Biochemist: The target is a bacterial phosphoglycolate phosphatase: MLKKECLVSIKLAIFDFDGTIADTRKAIVAAKQKTMRQMGLEVADERTCASTIGFSAKTGFEMIYPQLEEQKIDECVTIYRQEFEQIRKLMPPEIFPDVKDVLERLNQTQVVTTIASSRNTPSLKGFLDDMGIAEYFPYILGGNDTGKLKPDPEPVLKTLEELGYNACEALVIGDMPMDVAMGKNAGTHTCGVTYGNASRQQLEDAGAGYIIDSMRELIEVIDRI

The starting minibinder is: GDSTDDALQLILELGRHIRKAKREGVPPFTPEVRAEVEAFLEREAQNPDNRVFAERVLNFLRQ

Here is the predicted structure of the unmutated complex.
């Protein structure tokens, strides 16, 4: 139950993209491993690669290879983006079940839907166009659009300011502890999804206000707020 | 804060700091701070959420 002073319905839903809207795990891991092979680096296993999902590509490579100079990290990012586009054609990521239906229903009930993602902005826009869901997002922030890493609230605060909403009117939805923390740091409601890249326990430990096992459950969460 | 996400951010910043110091040919920490950094990274290496990245930064520091 929310604090008494925050007794308004949700008017804004702020989604992460990878692991929340789109099932990009296989494509990301394959692209990262191919990049590592091409760079002549020790190839990280699937679990290690997947642990970087939710961070920017640059941050992800920095975490795996703290010893690499920034120029080499930037080279990894360049190759990764090229490899990801090729792999995307072979293994196109799909929208998670119920996501499109939920976006449509939220639109019909006047809940604004936006994205705050660490994914580079051109890639994010390309996915939204290809998946036919760009029309649901009047405002998006990719990794290129803010200066601070999740869990910093900057992406959420920028969204709230741009669209003119109070934090208590917003729900942040994501699959990683950093998404939950970002929303909490901004003062919003938070919802973790278990079908993405973090366990239920990780979302609980991060203090998610709500935890759902499928996107369809989001409608009930919003109705209860 | 002391959240898991705060720890991941600190691990990343430590890696960046160590890399810069090594590039400049200077110790990244005083002996006292190094002991604290190593203890922190060792603790985070026991946390499944942070293990992978903590181990990588710790190994890098020790090189």
């Amino acid at each position: 139950m929310l604090k008494k002073e925050c007794l308004v319905s949700i008017k804004l839903a702020i989604f992460d993209f990878d692991g929340t809207i789109a099932d990009t795990r296989k494509a990301i891991v394959a692209a990262k491993q191919k990049t590592m092979r091409q760079m002549g680096l020790e190839v990280a296993d699937e679990r290690t690669c997947a642990s970087t999902i939710g961070f920017s590509a640059k941050t992800g490579f920095e975490m795996i290879y703290p010893q690499l100079e920034e120029q080499k990290i930037d080279e990894c990012v360049t190759i990764y983006r090229q490899e990801f586009e090729q792999i995307r054609k072979l293994m196109p990521p799909e929208i998670f079940p119920d996501v499109k239906d939920v976006l449509e229903r939220l639109n019909q009930t006047q809940v604004v839907t936006t994205i705050a993602s660490s994914r580079n902005t051109p890639s994010l826009k390309g996915f939204l166009d290809d998946m036919g869901i760009a029309e649901y997002f009047p405002y998006i922030l990719g990794g290129n659009d803010t200066g601070k890493l999740k869990p910093d609230p900057e992406p959420v605060l920028k969204t709230l300011e741009e669209l003119g909403y109070n934090a208590c009117e917003a729900l942040v939805i994501g699959d990683m502890p950093m998404d939950v923390a970002m929303g909490k740091n901004a003062g919003t409601h938070t919802c973790g999804v278990t079908y993405g890249n973090a366990s239920r326990q990780q979302l609980e430990d991060a203090g998610a206000g709500y935890i759902i096992d499928s996107m369809r459950e989001l409608i009930e969460v919003i109705d209860r707020i | 804060g002391d959240s898991t996400d705060d720890a991941l951010q600190l691990i990343l910043e430590l890696g960046r700091h160590i890399r810069k110091a090594k590039r400049e040919g200077v110790p990244p920490f005083t002996p006292e701070v190094r002991a604290e950094v190593e203890a922190f990274l060792e603790r985070e290496a026991q946390n499944p959420d942070n293990r992978v990245f903590a181990e990588r930064v710790l190994n890098f520091l020790r090189q």

Structural biologist: All the structures and binding effects discussed here are predicted rather than measured.

Biochemist: How does Arg23Met in the binder look for binding?

Structural biologist: Unremarkable, with predicted binding about the same. Arg23, in helix 1, forms a salt bridge with target Glu69, whereas methionine finds no steady partner. The bridge seems dispensable, and the starting design stays.

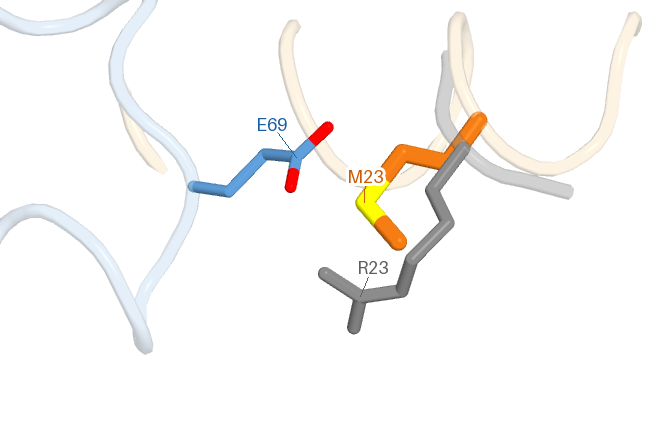
Arg23Met beside target Glu69, with the old side chain gray, the new one orange and target residues blue. In every panel, a dashed line is a polar contact in that particular model; the text goes by what most predictions agree on, which may be fewer bonds.

Biochemist: Is binding lower or higher after Arg56Lys?

Structural biologist: Neither; it is computed to be essentially the same. In helix 3, lysine loses arginine's hydrogen bond to the backbone of target Ile64 but still rests against Ile64 and Pro66, which apparently suffices.

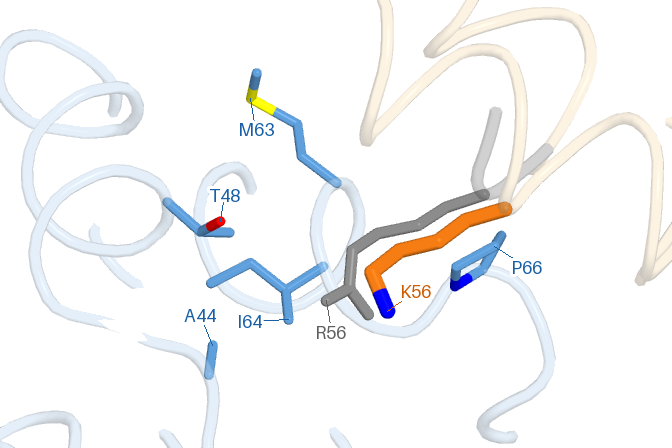
Arg56Lys with target Ile64, Pro66 and nearby residues.

Biochemist: My colleague thinks Val57His binds more poorly than the best design so far. Is that true?

Structural biologist: No, predicted binding is comparable. Histidine keeps valine's contact with target Pro66 and adds Met63, while binder Arg56 gains a salt bridge to target Glu42. Contacts lost with target Glu69 and Thr48 may offset those gains.

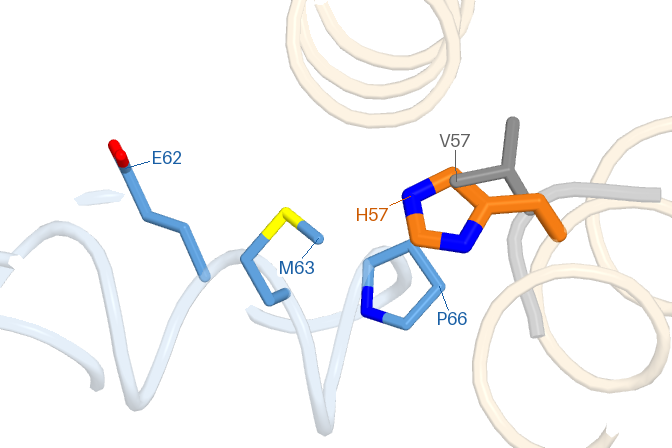
Val57His with target Glu62, Met63 and Pro66.

Biochemist: How does Asp5Leu look?

Structural biologist: Very promising: predicted binding improves greatly. Aspartate in helix 1 lies against target Pro151 and Met178, and leucine also reaches Pro177. This nonpolar patch probably suits a hydrocarbon much better than a charge that prefers water. Leu5 is carried forward.

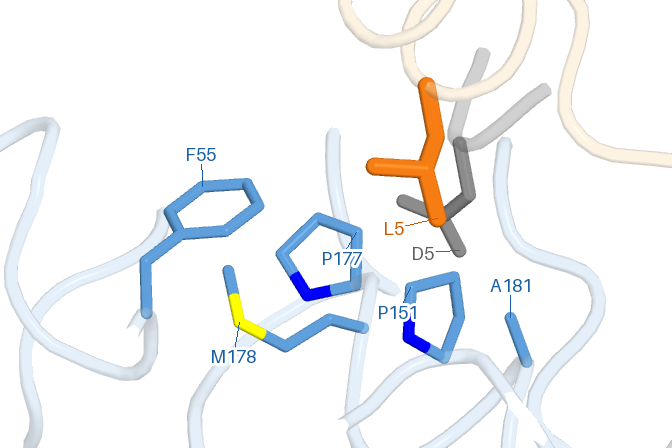
Asp5Leu among target residues including Pro151, Pro177 and Met178.

Biochemist: Is binding lower or higher after adding Asp6Glu?

Structural biologist: Higher, by prediction. Neither side chain at this helix 1 position touches the target steadily, so contacts don't explain it. Glutamate's greater tendency to form helices might contribute. The best design so far now carries Asp5Leu/Asp6Glu.

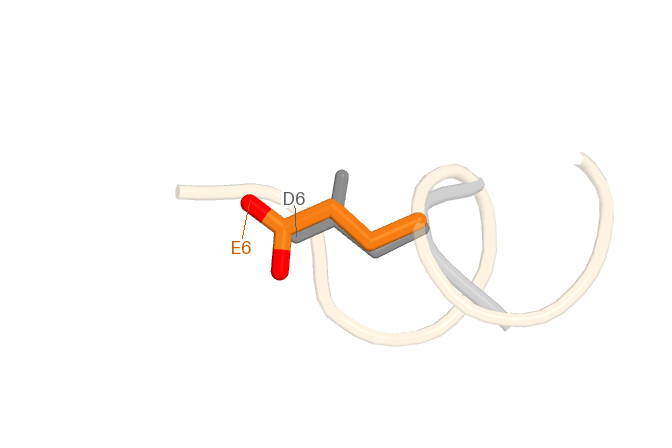
Asp6Glu, with no target residue close enough to draw.

Biochemist: Does Val52His weaken binding, as my colleague suspects?

Structural biologist: Yes, modelled binding falls sharply. Valine in helix 3 only grazes target Thr48; histidine hydrogen-bonds to it and meets Arg47. Binder Asp2 also loses contact with target Ala206. The bulkier polar ring may fit poorly despite its new bond.

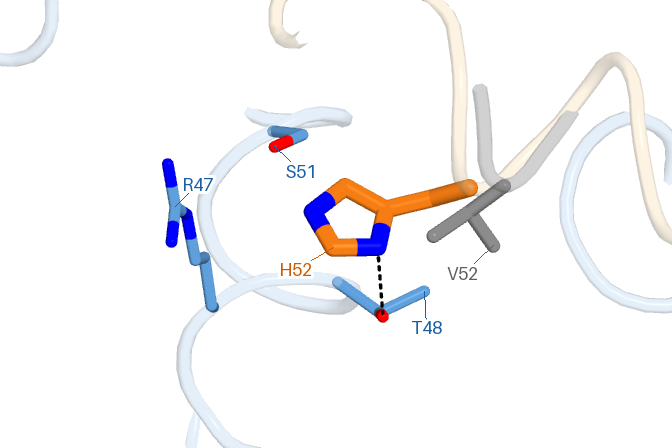
Val52His with target Arg47, Thr48 and Ser51.

Biochemist: What is the outlook for Arg56Phe?

Structural biologist: Poor; predicted binding deteriorates greatly. The ring keeps target Ile64 and Pro66 and adds Thr48, but loses the backbone hydrogen bond. Lysine loses that bond harmlessly, so the missing positive charge or flexibility is the likelier cause.

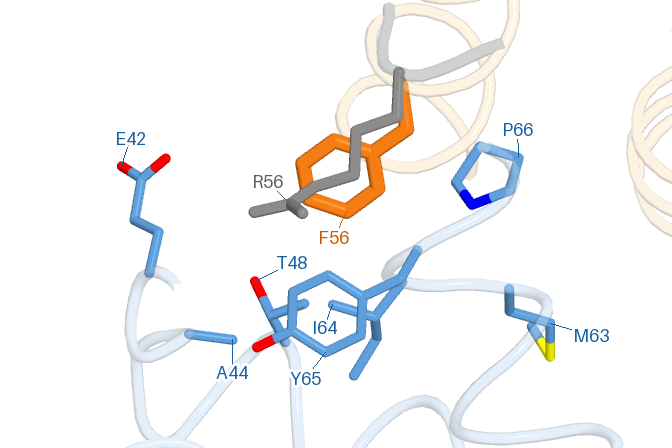
Arg56Phe with target residues including Thr48, Ile64 and Pro66.

Biochemist: Does Leu12His lower or raise binding?

Structural biologist: Neither, in the prediction. This helix 1 position trades contact with target Thr59 for Glu62 and Met63, including a hydrogen bond to Glu62. The exchange looks even, and Leu12 stays.

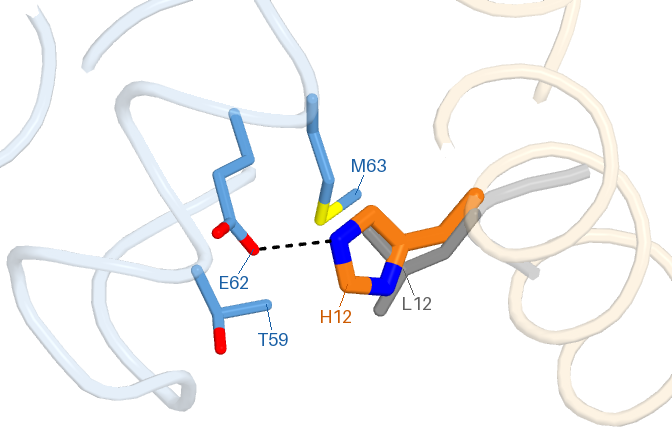
Leu12His with target Thr59, Glu62 and Met63.

Biochemist: My colleague expects poorer binding from Phe60Trp. Your opinion?

Structural biologist: The prediction agrees, by a wide margin. Both rings lie against target Pro66 and Gln67 from helix 3, so the contacts leave the drop unexplained. Tryptophan may simply be too large here.

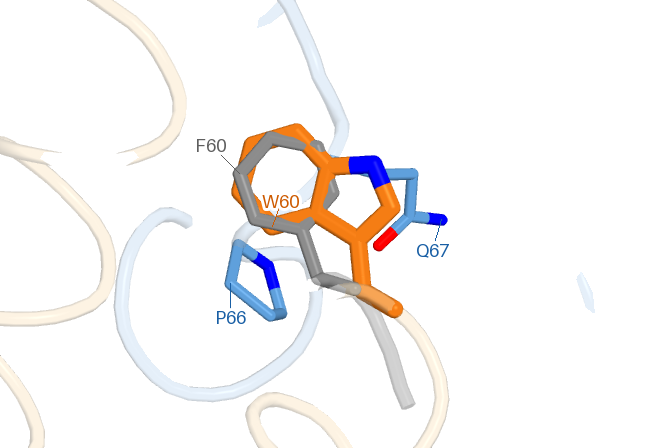
Phe60Trp with target Pro66 and Gln67.

Biochemist: How does Leu8Met look for binding?

Structural biologist: Poor; computed binding declines. Either side chain reaches target Phe55 and Met63 from helix 1. With the partners unchanged, I can only suggest that branched leucine fits more snugly than flexible methionine.

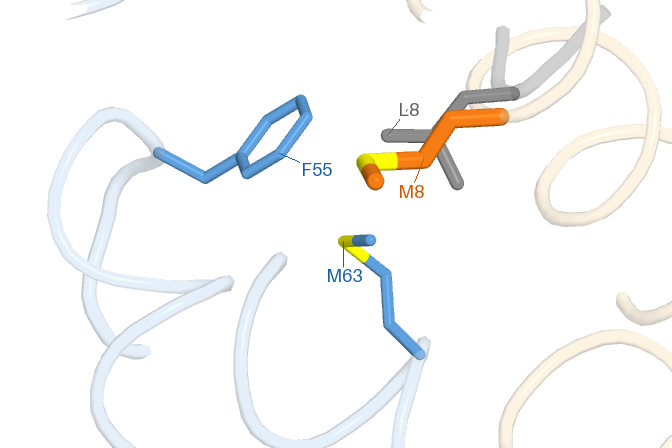
Leu8Met with target Phe55 and Met63.

Biochemist: Is binding lower or higher after Phe53Asn?

Structural biologist: Much lower, as modelled. Phenylalanine in helix 3 spans target Thr48, Ser51, Thr52 and Met63, while asparagine offers just a hydrogen bond to Thr48. The binder shifts, and its Leu5 leaves target Pro177 and Met178, suggesting that the ring anchors the wider interface.

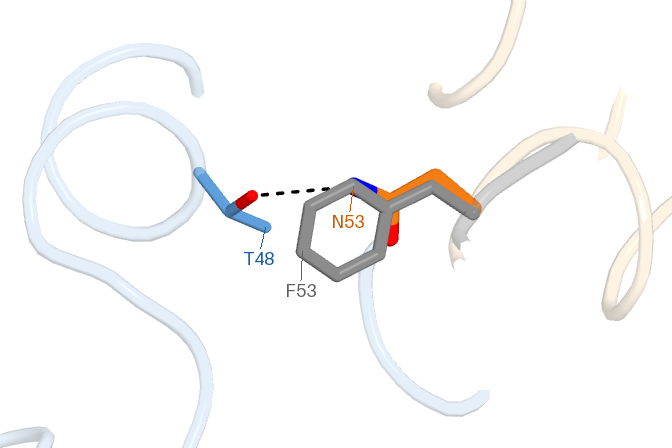
Phe53Asn beside target Thr48, with the old binder laid onto the new pose.

Biochemist: Is it true, as my colleague thinks, that Asp49Leu binds more poorly?

Structural biologist: Yes, it is predicted to bind far more poorly. In this binder loop, leucine keeps aspartate's contact with target Gln202 and adds Pro177. Among other changes, binder Phe53 loses target Thr48, and binder Arg51 approaches the similarly charged target Arg47. Those disturbances may outweigh the added packing.

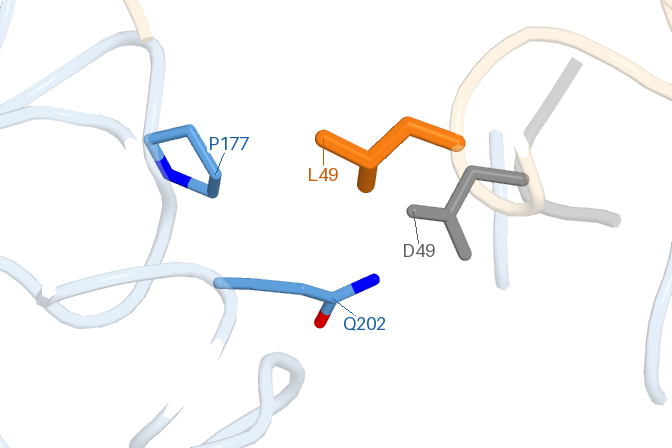
Asp49Leu with target Pro177 and Gln202.

Biochemist: And how does Asp49Thr look?

Structural biologist: Poor; predicted binding weakens, though less than with leucine. Threonine only brushes target Gln202, and binder Arg51 again nears target Arg47. Both replacements remove a negative charge that may help accommodate those arginines.

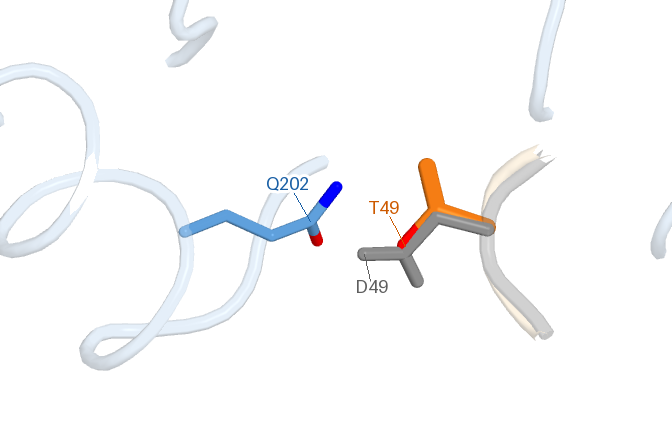
Asp49Thr with target Gln202.

Biochemist: Is binding lower or higher with Arg56Val?

Structural biologist: Far lower, by prediction. Valine retains target Pro66 but loses both the packing and the hydrogen bond with Ile64. Taken with the lysine and phenylalanine variants, this suggests a need for a long, flexible, positive side chain.

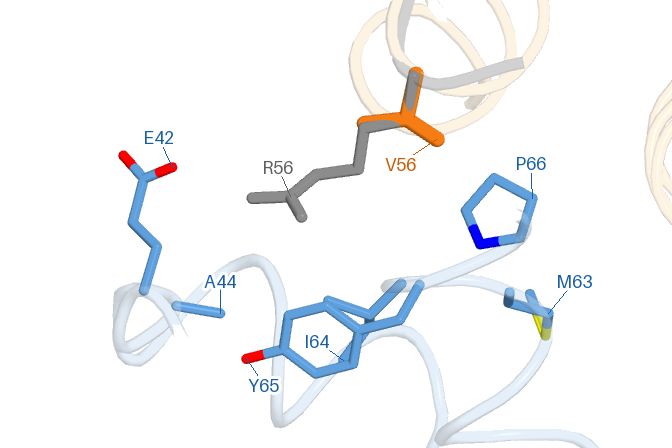
Arg56Val with target Ile64, Pro66 and their neighbors.

Biochemist: My colleague thinks Phe53Val binds less well than the best design so far. Does it?

Structural biologist: Yes, computed binding is much weaker. Valine holds only target Met63, giving up Thr48, Ser51 and Thr52. Both a polar and a nonpolar smaller residue fare badly, so the ring's breadth probably matters.

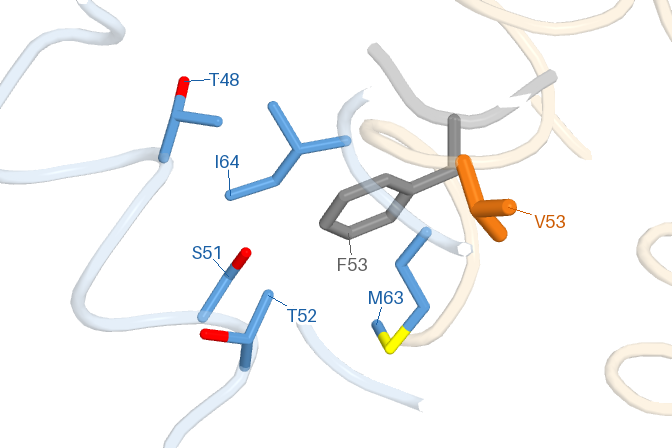
Phe53Val with target Thr48, Ser51, Thr52, Met63 and Ile64.

Biochemist: How does Gln9Met look for binding?

Structural biologist: Promising: predicted binding improves. Glutamine in helix 1 touches target Pro151; methionine keeps that contact and adds Phe55. Its nonpolar, sulfur-containing chain plausibly suits the aromatic ring better than an amide does. Met9 is kept.

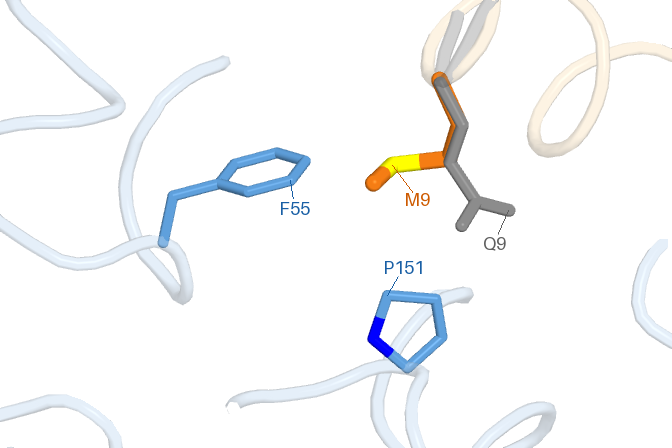
Gln9Met with target Phe55 and Pro151.

Biochemist: Which variant is best overall?

Structural biologist: Asp5Leu/Asp6Glu/Gln9Met, which has a confidently modelled interface and is predicted to bind far better than the start: GDSTLEALMLILELGRHIRKAKREGVPPFTPEVRAEVEAFLEREAQNPDNRVFAERVLNFLRQ

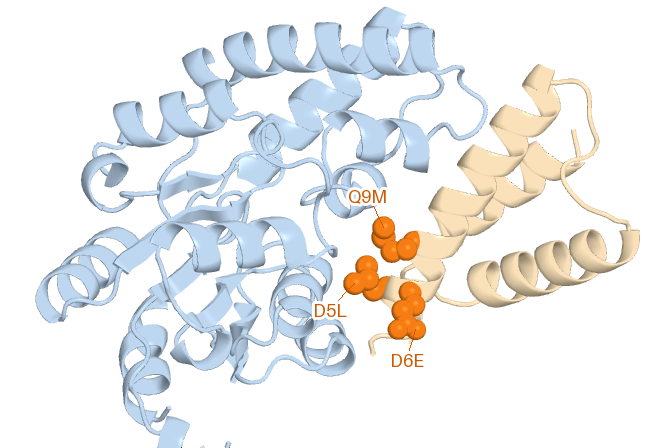
The final complex, with the target pale blue, the binder pale orange and the Asp5Leu/Asp6Glu/Gln9Met side chains as orange spheres.

Biochemist: So what does this target want from a binder?

Structural biologist: The predictions favor a nonpolar face on helix 1, with binder Leu5, Leu8 and Met9 covering target Phe55, Met63, Pro151, Pro177 and Met178. On helix 3, they favor the broad ring of Phe53, arginine or lysine at 56, and phenylalanine over tryptophan at 60. They also prefer Asp49 in the binder's loop and, for unclear reasons, Glu6. Binder Arg16 and Arg19 form salt bridges with target Glu62, though no variant tests their worth.

Binder positions 12, 23 and 57 each tolerate the one replacement tried. The predictions argue against shrinking Phe53, removing the charge at 49 or 56, or placing histidine at 52 or methionine at 8. Extra contacts alone do not ensure better predicted binding: the gains at the interface come from making positions 5 and 9 nonpolar, where they already face nonpolar target residues.